The target is a DNA-binding helix-turn-helix protein.

Target sequence: MHVRKFFKFVYHTINAVTFGGASMTEAELIIDRLYSLMRERNLTVNRLATLANITPSSLSSLIYRKSVPRVDMLHALCSALGITVHDFFDFPPYNEVEK

Starting minibinder sequence: GRQLRLFYQFVEEFEGLMAEFLKAGSASPKLQRDMAAFVRKYAGASDVMSVLVRATRIVSGELSKSGLSDEEQLREFRKFLADFRQEVIDLEAQ

A model of the two together, with the target as the first chain:
Amino acid sequence: MHVRKFFKFVYHTINAVTFGGASMTEAELIIDRLYSLMRERNLTVNRLATLANITPSSLSSLIYRKSVPRVDMLHALCSALGITVHDFFDFPPYNEVEK
Amino acid sequence: GRQLRLFYQFVEEFEGLMAEFLKAGSASPKLQRDMAAFVRKYAGASDVMSVLVRATRIVSGELSKSGLSDEEQLREFRKFLADFRQEVIDLEAQ
Repeated sequence: MHVRKFFKFVYHTINAVTFGGASMTEAELIIDRLYSLMRERNLTVNRLATLANITPSSLSSLIYRKSVPRVDMLHALCSALGITVHDFFDFPPYNEVEK
Repeated sequence: GRQLRLFYQFVEEFEGLMAEFLKAGSASPKLQRDMAAFVRKYAGASDVMSVLVRATRIVSGELSKSGLSDEEQLREFRKFLADFRQEVIDLEAQ
């Protein structure tokens, strides 16, 4: 059972290298959340863009330039994913109040 | 184009690191350094490759916690790579 151990090693190495000196940006948090939701649903960029009635190039630009989406685009993406905007943000830090 | 070439370099190097790990059954100190260097190289190579590194983190976390067999995990990871390859092809065609 070495393959599971390998992927655990990869996960921890990327975490250590990527997060060891810097916090995630807003765009990174949102894009990672979006990607995780797409994987849960077996959705490609092209398929999600179709469901959201936006161009694939617009969605690709958002993802690969790490842009923060405007609320109207986010709402369209959430509707295509079958969730609310509230549900999309139900993860730290967005579901917490600090200070 | 350039992103597709970087993608194939990433895959070749990643699979080499995986083969080394699976042969040894663990990560030697050298393999730990090599994996870290690999991550730094591709996270800094381009915006597209940065996303691939982050996506690889997500997929690796999912697979490490799954109930999948070794063969199923490898199949799922290869599917992820094939899907990402297609996204790069589509992106560079724009």

All structures and binding effects here are computed, not measured, and may be mistaken.

Round 1. Is there any binding penalty from Q73E and F77Y?

Prediction: None, and no bonus either. Binder residue 73 still touches the target's Val3 and Arg4, trading a hydrogen bond to the Arg4 backbone for a salt bridge with that residue. Binder Tyr77 meets the target's Phe7 as phenylalanine did. The exchanges look roughly even, and the starting sequence remains the working design.

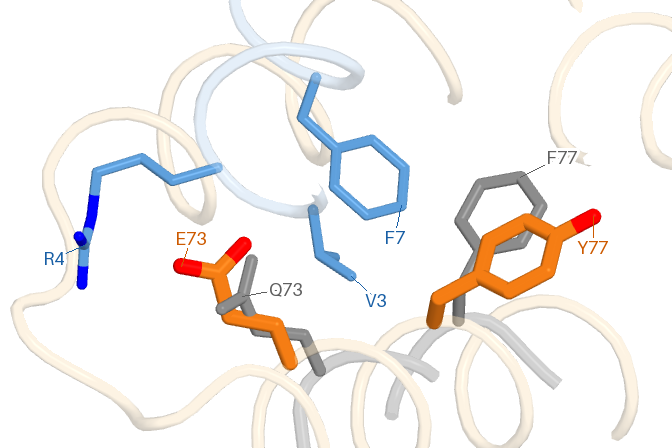
Q73E and F77Y near the target's Val3, Arg4 and Phe7, with old side chains gray, new ones orange and target residues blue. Dashes in these pictures mark polar contacts in a single prediction; only those that persist from model to model count as bonds in the text.

Round 2. Does binding go up, down or stay flat after A36Q and E87L?

Prediction: Down. Binder Gln36 reaches the target's Val17, which alanine only grazed. Binder Leu87 still rests on the target's Val45, but cannot form glutamate's hydrogen bond to its backbone. That loss is a plausible cause, though the mutations are not tested apart. Both are dropped.

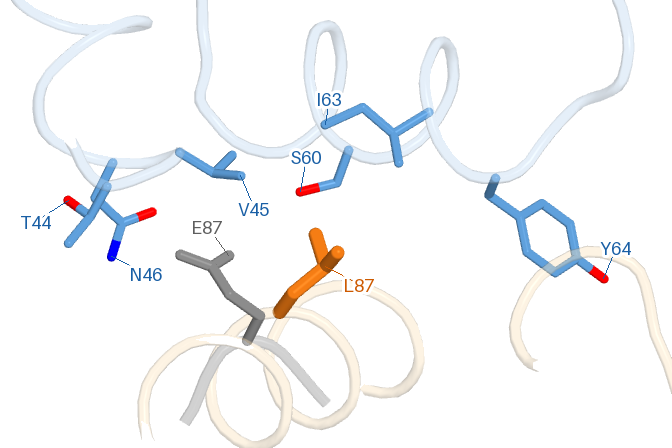
E87L beside the target's Val45, Asn46 and Tyr64.

Round 3. Does S60N help or hurt?

Prediction: It hurts badly. In the binder's third helix, Ser60 nestles against the target's Phe7, Val10 and Tyr11, whereas asparagine keeps only Phe7. Binder Val48 and Val51 also leave the target's Tyr64. A larger polar side chain probably fits this snug, mostly hydrophobic site poorly. Serine stays.

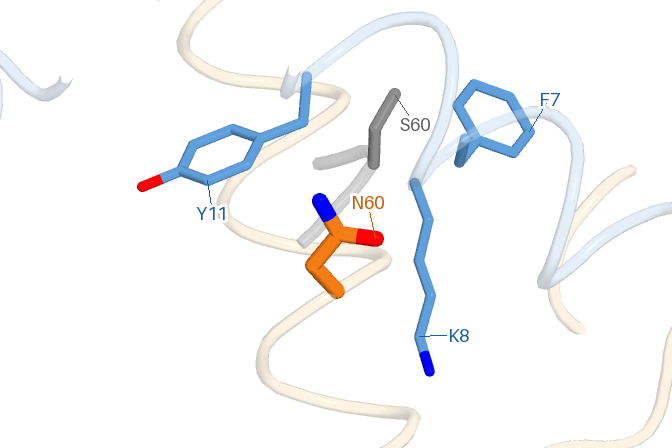
S60N near the target's Phe7, Lys8 and Tyr11, with the old binder overlaid on the new pose.

Round 4. Do L22Y and F84Y carry a binding penalty?

Prediction: Yes, a large one. Binder residue 22 moves from the target's His2 and Val3 to Met1 and Val3, while binder Tyr84 stays on the target's Tyr64. The pose shifts, and the third helix loses contacts with the target's Glu28, Tyr35 and Tyr64. Extra bulk at either site could be responsible, and neither mutation is kept.

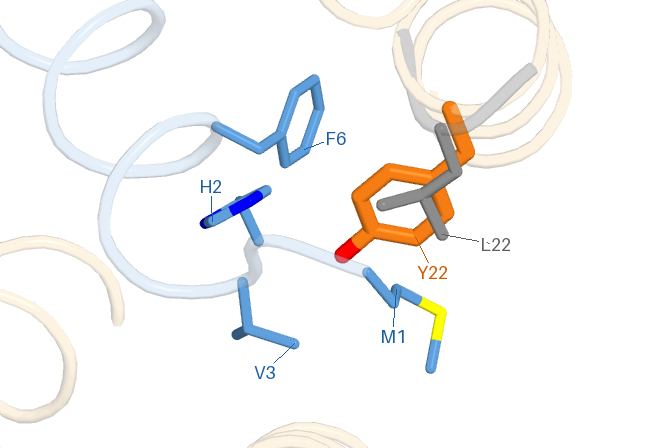
L22Y near the target's Met1, His2 and Val3, with the old binder overlaid on the new pose.

Round 5. Up, down or flat: where is binding after F21Y and D70P?

Prediction: Flat. The ring at binder position 21 lies against the target's Lys5, Phe6 and Phe9 with or without a hydroxyl. Binder Pro70 keeps aspartate's contact with the target's Val3 but lets go of Met1. The hydrophobic packing largely survives, which may explain the tie. The working design is unchanged.

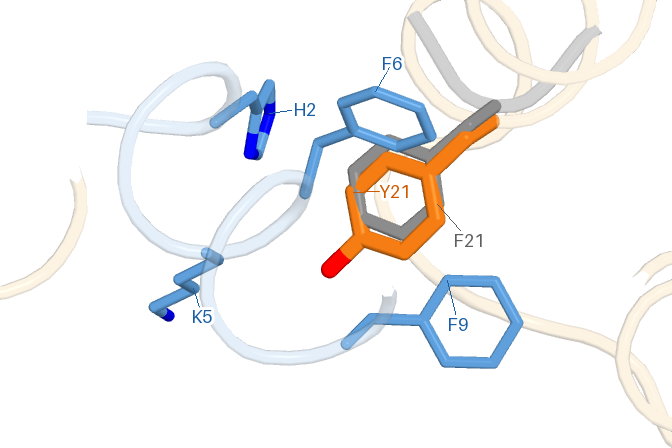
F21Y against the target's Lys5, Phe6 and Phe9.

Round 6. Is Q94K a help or a hindrance?

Prediction: A hindrance. Gln94, the binder's terminal residue, rests on the target's Ser57, while lysine hardly reaches it. Either the weakened contact or the new positive charge might matter, though so small a change in contacts explains little. Glutamine is retained.

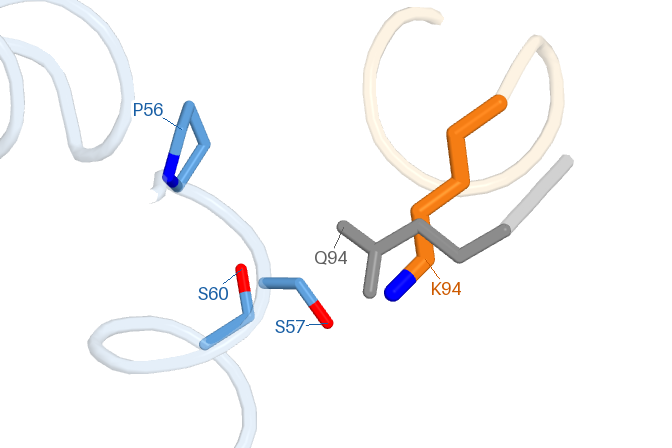
Q94K near the target's Pro56, Ser57 and Ser60.

Round 7. Does L68E cost any binding?

Prediction: No, nor does it add any. Leu68, in a binder loop, hydrogen-bonds through its backbone to the target's Arg4, and glutamate only brushes that residue. Elsewhere, binder Glu76 gains a salt bridge with the target's Arg39, perhaps offsetting the loss. The mutation is set aside.

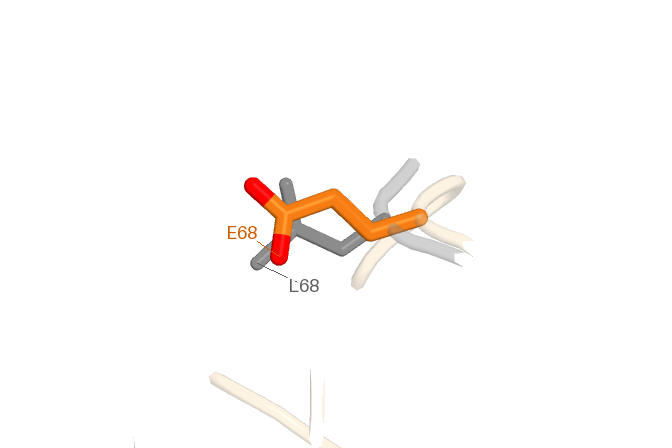
L68E, with no target residue near enough to be drawn.

Round 8. Does binding rise, fall or hold level after M35L?

Prediction: It holds level. Met35, in the binder's second helix, touches the target's Phe6, Phe9 and Thr13. Leucine keeps Phe9 and Thr13 and exchanges Phe6 for Val10. This greasy patch seems to accept either medium-sized hydrophobic side chain, and the working design keeps methionine.

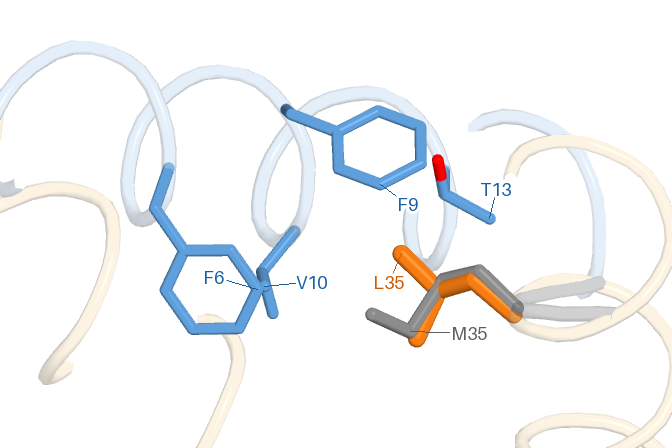
M35L among the target's Phe6, Phe9, Val10 and Thr13.

Round 9. Do V48Y and E87I help or hurt?

Prediction: They hurt. Binder Tyr48 touches the target's Tyr64, as valine already did. Binder Ile87 also turns to Tyr64, giving up glutamate's packing and hydrogen bond with the target's Val45. As in round 2, a hydrophobic residue 87 forfeits a polar link, although Tyr48 may share the blame. Both are discarded.

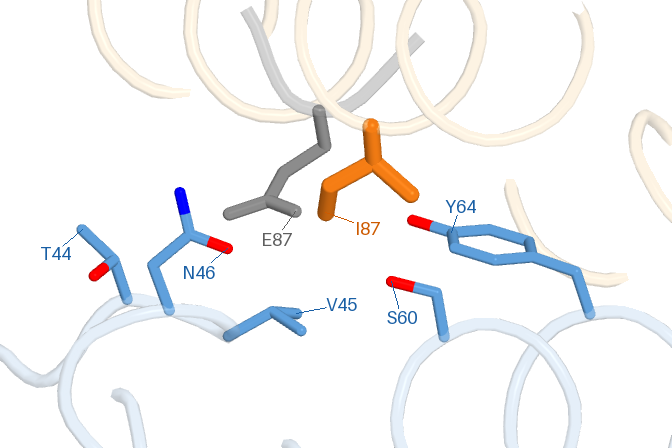
E87I near the target's Val45, Asn46 and Tyr64.

Round 10. Is there a binding penalty for K65P and Q73N?

Prediction: Yes, a heavy one. Binder Lys65 only skims the target's Arg4, and proline makes no lasting contact. Binder Asn73 leaves the target's Val3 and Arg4 and hydrogen-bonds to Arg39. The pose shifts, breaking the salt bridge from binder Arg54 to the target's Asp32. Proline may distort the end of the third helix, or asparagine may be too short to replace glutamine. Neither goes forward.

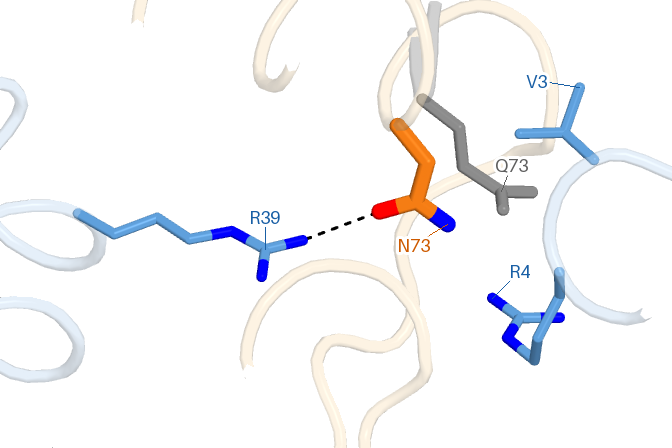
Q73N with the target's Val3, Arg4 and Arg39, the old binder overlaid on the new pose.

Round 11. Is binding up, down or flat after I58V and Q94Y?

Prediction: Down, by a lot. Shortening binder Ile58 to valine moves its contact from the target's Asp32 to Ser36. Binder Tyr94 loses glutamine's hold on the target's Ser57 and finds no stable partner. Both losses could contribute, but the contacts do not explain the size of the drop. The working design stands.

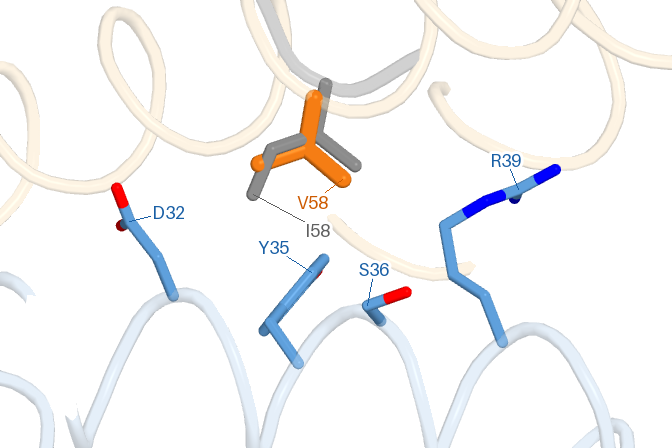
I58V near the target's Asp32, Tyr35, Ser36 and Arg39.

Round 12. Do L22A and R57K hurt or help?

Prediction: They help. Binder Ala22 touches the target's Met1 instead of His2 and Val3. Binder Lys57 keeps arginine's packing on the target's Tyr11, Ile14, Asn15 and Phe19, without the hydrogen bond to Asn15. Binder Asp47 gains a salt bridge with the target's Lys66. Slimmer side chains may let the binder settle better, but neither mutation can be credited alone. Both enter the working design.

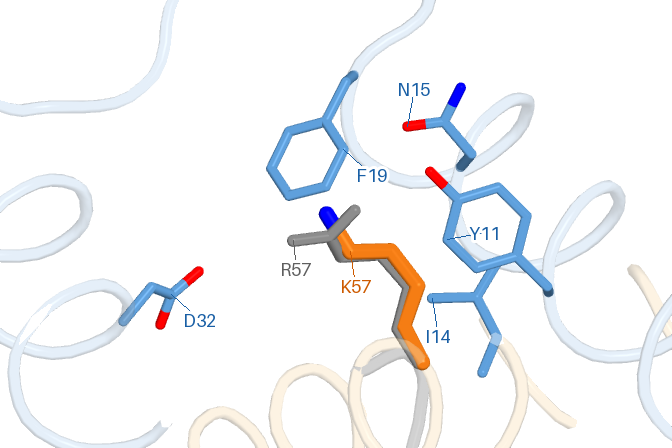
R57K against the target's Tyr11, Ile14, Asn15 and Phe19.

Round 13. Does A22E bring any binding penalty?

Prediction: No penalty and no bonus. Binder Glu22 touches the target's Met1, just as alanine does. The position seems to have room for a flexible, charged side chain, but the charge finds no partner. Alanine stays.

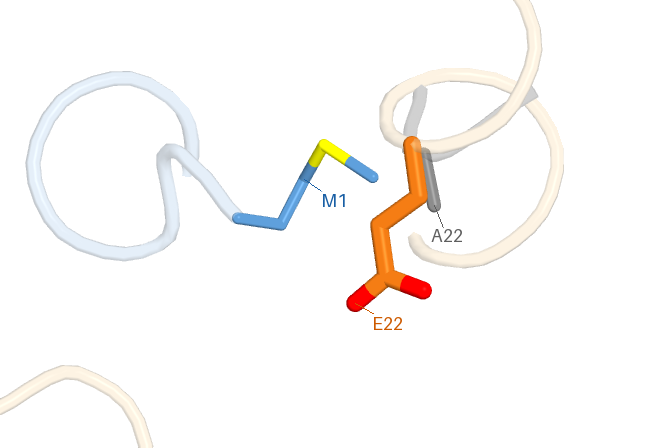
A22E beside the target's Met1.

Round 14. Up, down or flat: what happens to binding with V51W and L63V?

Prediction: Sharply down. Binder Val51 sits on the target's Tyr64 and binder Leu63 on the target's Phe7, and neither replacement keeps a steady contact. The pose shifts, and the salt bridge to the target's Lys66 disappears. Tryptophan may be too bulky, valine too short, or both. The pair is dropped.

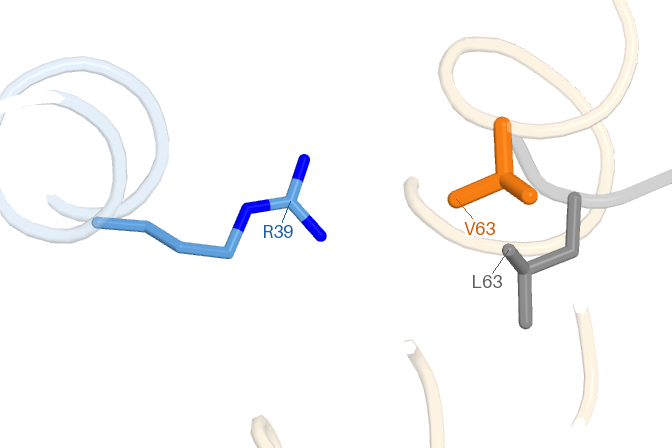
L63V and the target's Arg39, with the old binder overlaid on the new pose.

Round 15. Does A55R help or hurt?

Prediction: It helps. Binder residue 55 lies against the target's Tyr35 both before and after, and binder Glu87 gains a hydrogen bond to the target's Tyr64. Arginine's long chain and flat, charged tip suit an aromatic neighbor, so it may cover the ring better than alanine can. A55R joins the working design.

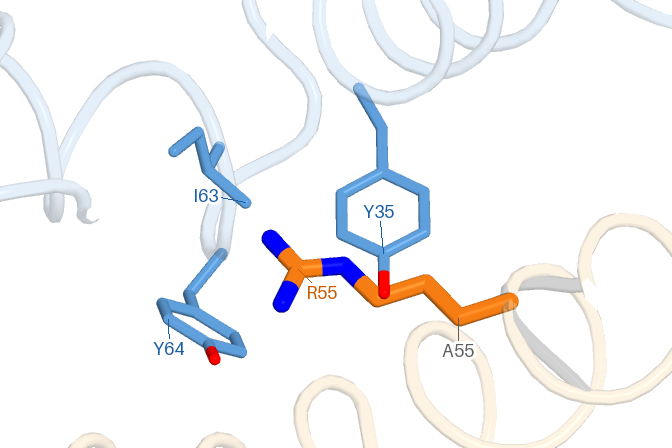
A55R near the target's Tyr35, Ile63 and Tyr64.

Round 16. Is any binding penalty attached to K57W and E87D?

Prediction: Yes, there is a penalty. Binder Trp57 keeps lysine's contacts with the target's Tyr11, Ile14 and Asn15 and adds Phe19, which lysine no longer touches in the working design. Binder Asp87 stays on the target's Val45 but loses the hydrogen bond to Tyr64, probably because it is shorter. That loss or tryptophan's bulk could explain the decline. Neither mutation is adopted.

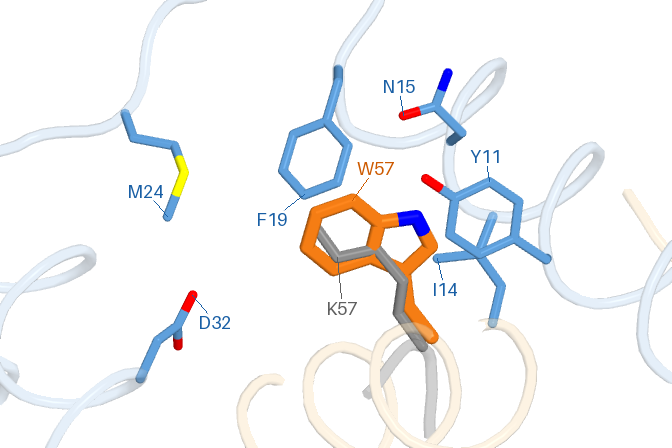
K57W near the target's Tyr11, Ile14, Asn15 and Phe19.

The best design overall carries L22A, A55R and R57K. It is predicted to bind far better than the starting design, with a confidently modelled interface.

Final sequence: GRQLRLFYQFVEEFEGLMAEFAKAGSASPKLQRDMAAFVRKYAGASDVMSVLVRRTKIVSGELSKSGLSDEEQLREFRKFLADFRQEVIDLEAQ

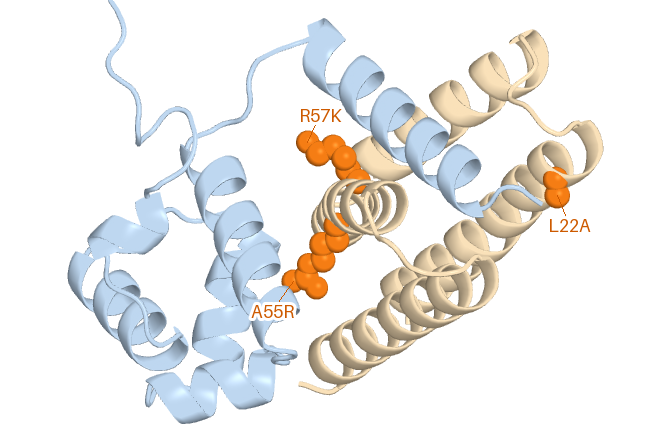
The final complex, with the target pale blue, the binder pale orange and the side chains that differ from the start as orange spheres.

The predictions favor a binder that covers the target's Phe6, Phe7, Phe9, Val10 and Ile14 with hydrophobic side chains, here binder Phe14, Met18, Phe21, Met35, Val39, Leu63 and Phe77. Leucine serves about equally at binder position 35, and tyrosine appears tolerated at 21 and 77. Binder position 60 does much better with small serine than with asparagine. On the target's Tyr35, the predictions prefer arginine to alanine at binder position 55, with Ile58 alongside, while binder Val48, Val51 and Phe84 cover the target's Tyr64. Lysine at binder position 57 is favored together with alanine at 22, where glutamate also fits.

The favored design also matches charges, pairing binder Asp47, Arg54 and Glu62 with the target's Lys66, Asp32 and Arg39, respectively. Binder position 87 seems to need glutamate's reach and hydrogen bonding, since every replacement loses its bond and fares worse, though always alongside another mutation. Glutamine is the safest choice seen at binder position 94.

The predictions argue against S60N and Q94K individually. They also disfavor, as pairs, the added bulk of L22Y with F84Y, the resizing of V51W with L63V, the proline and shorter amide of K65P with Q73N, and the altered packing of I58V with Q94Y.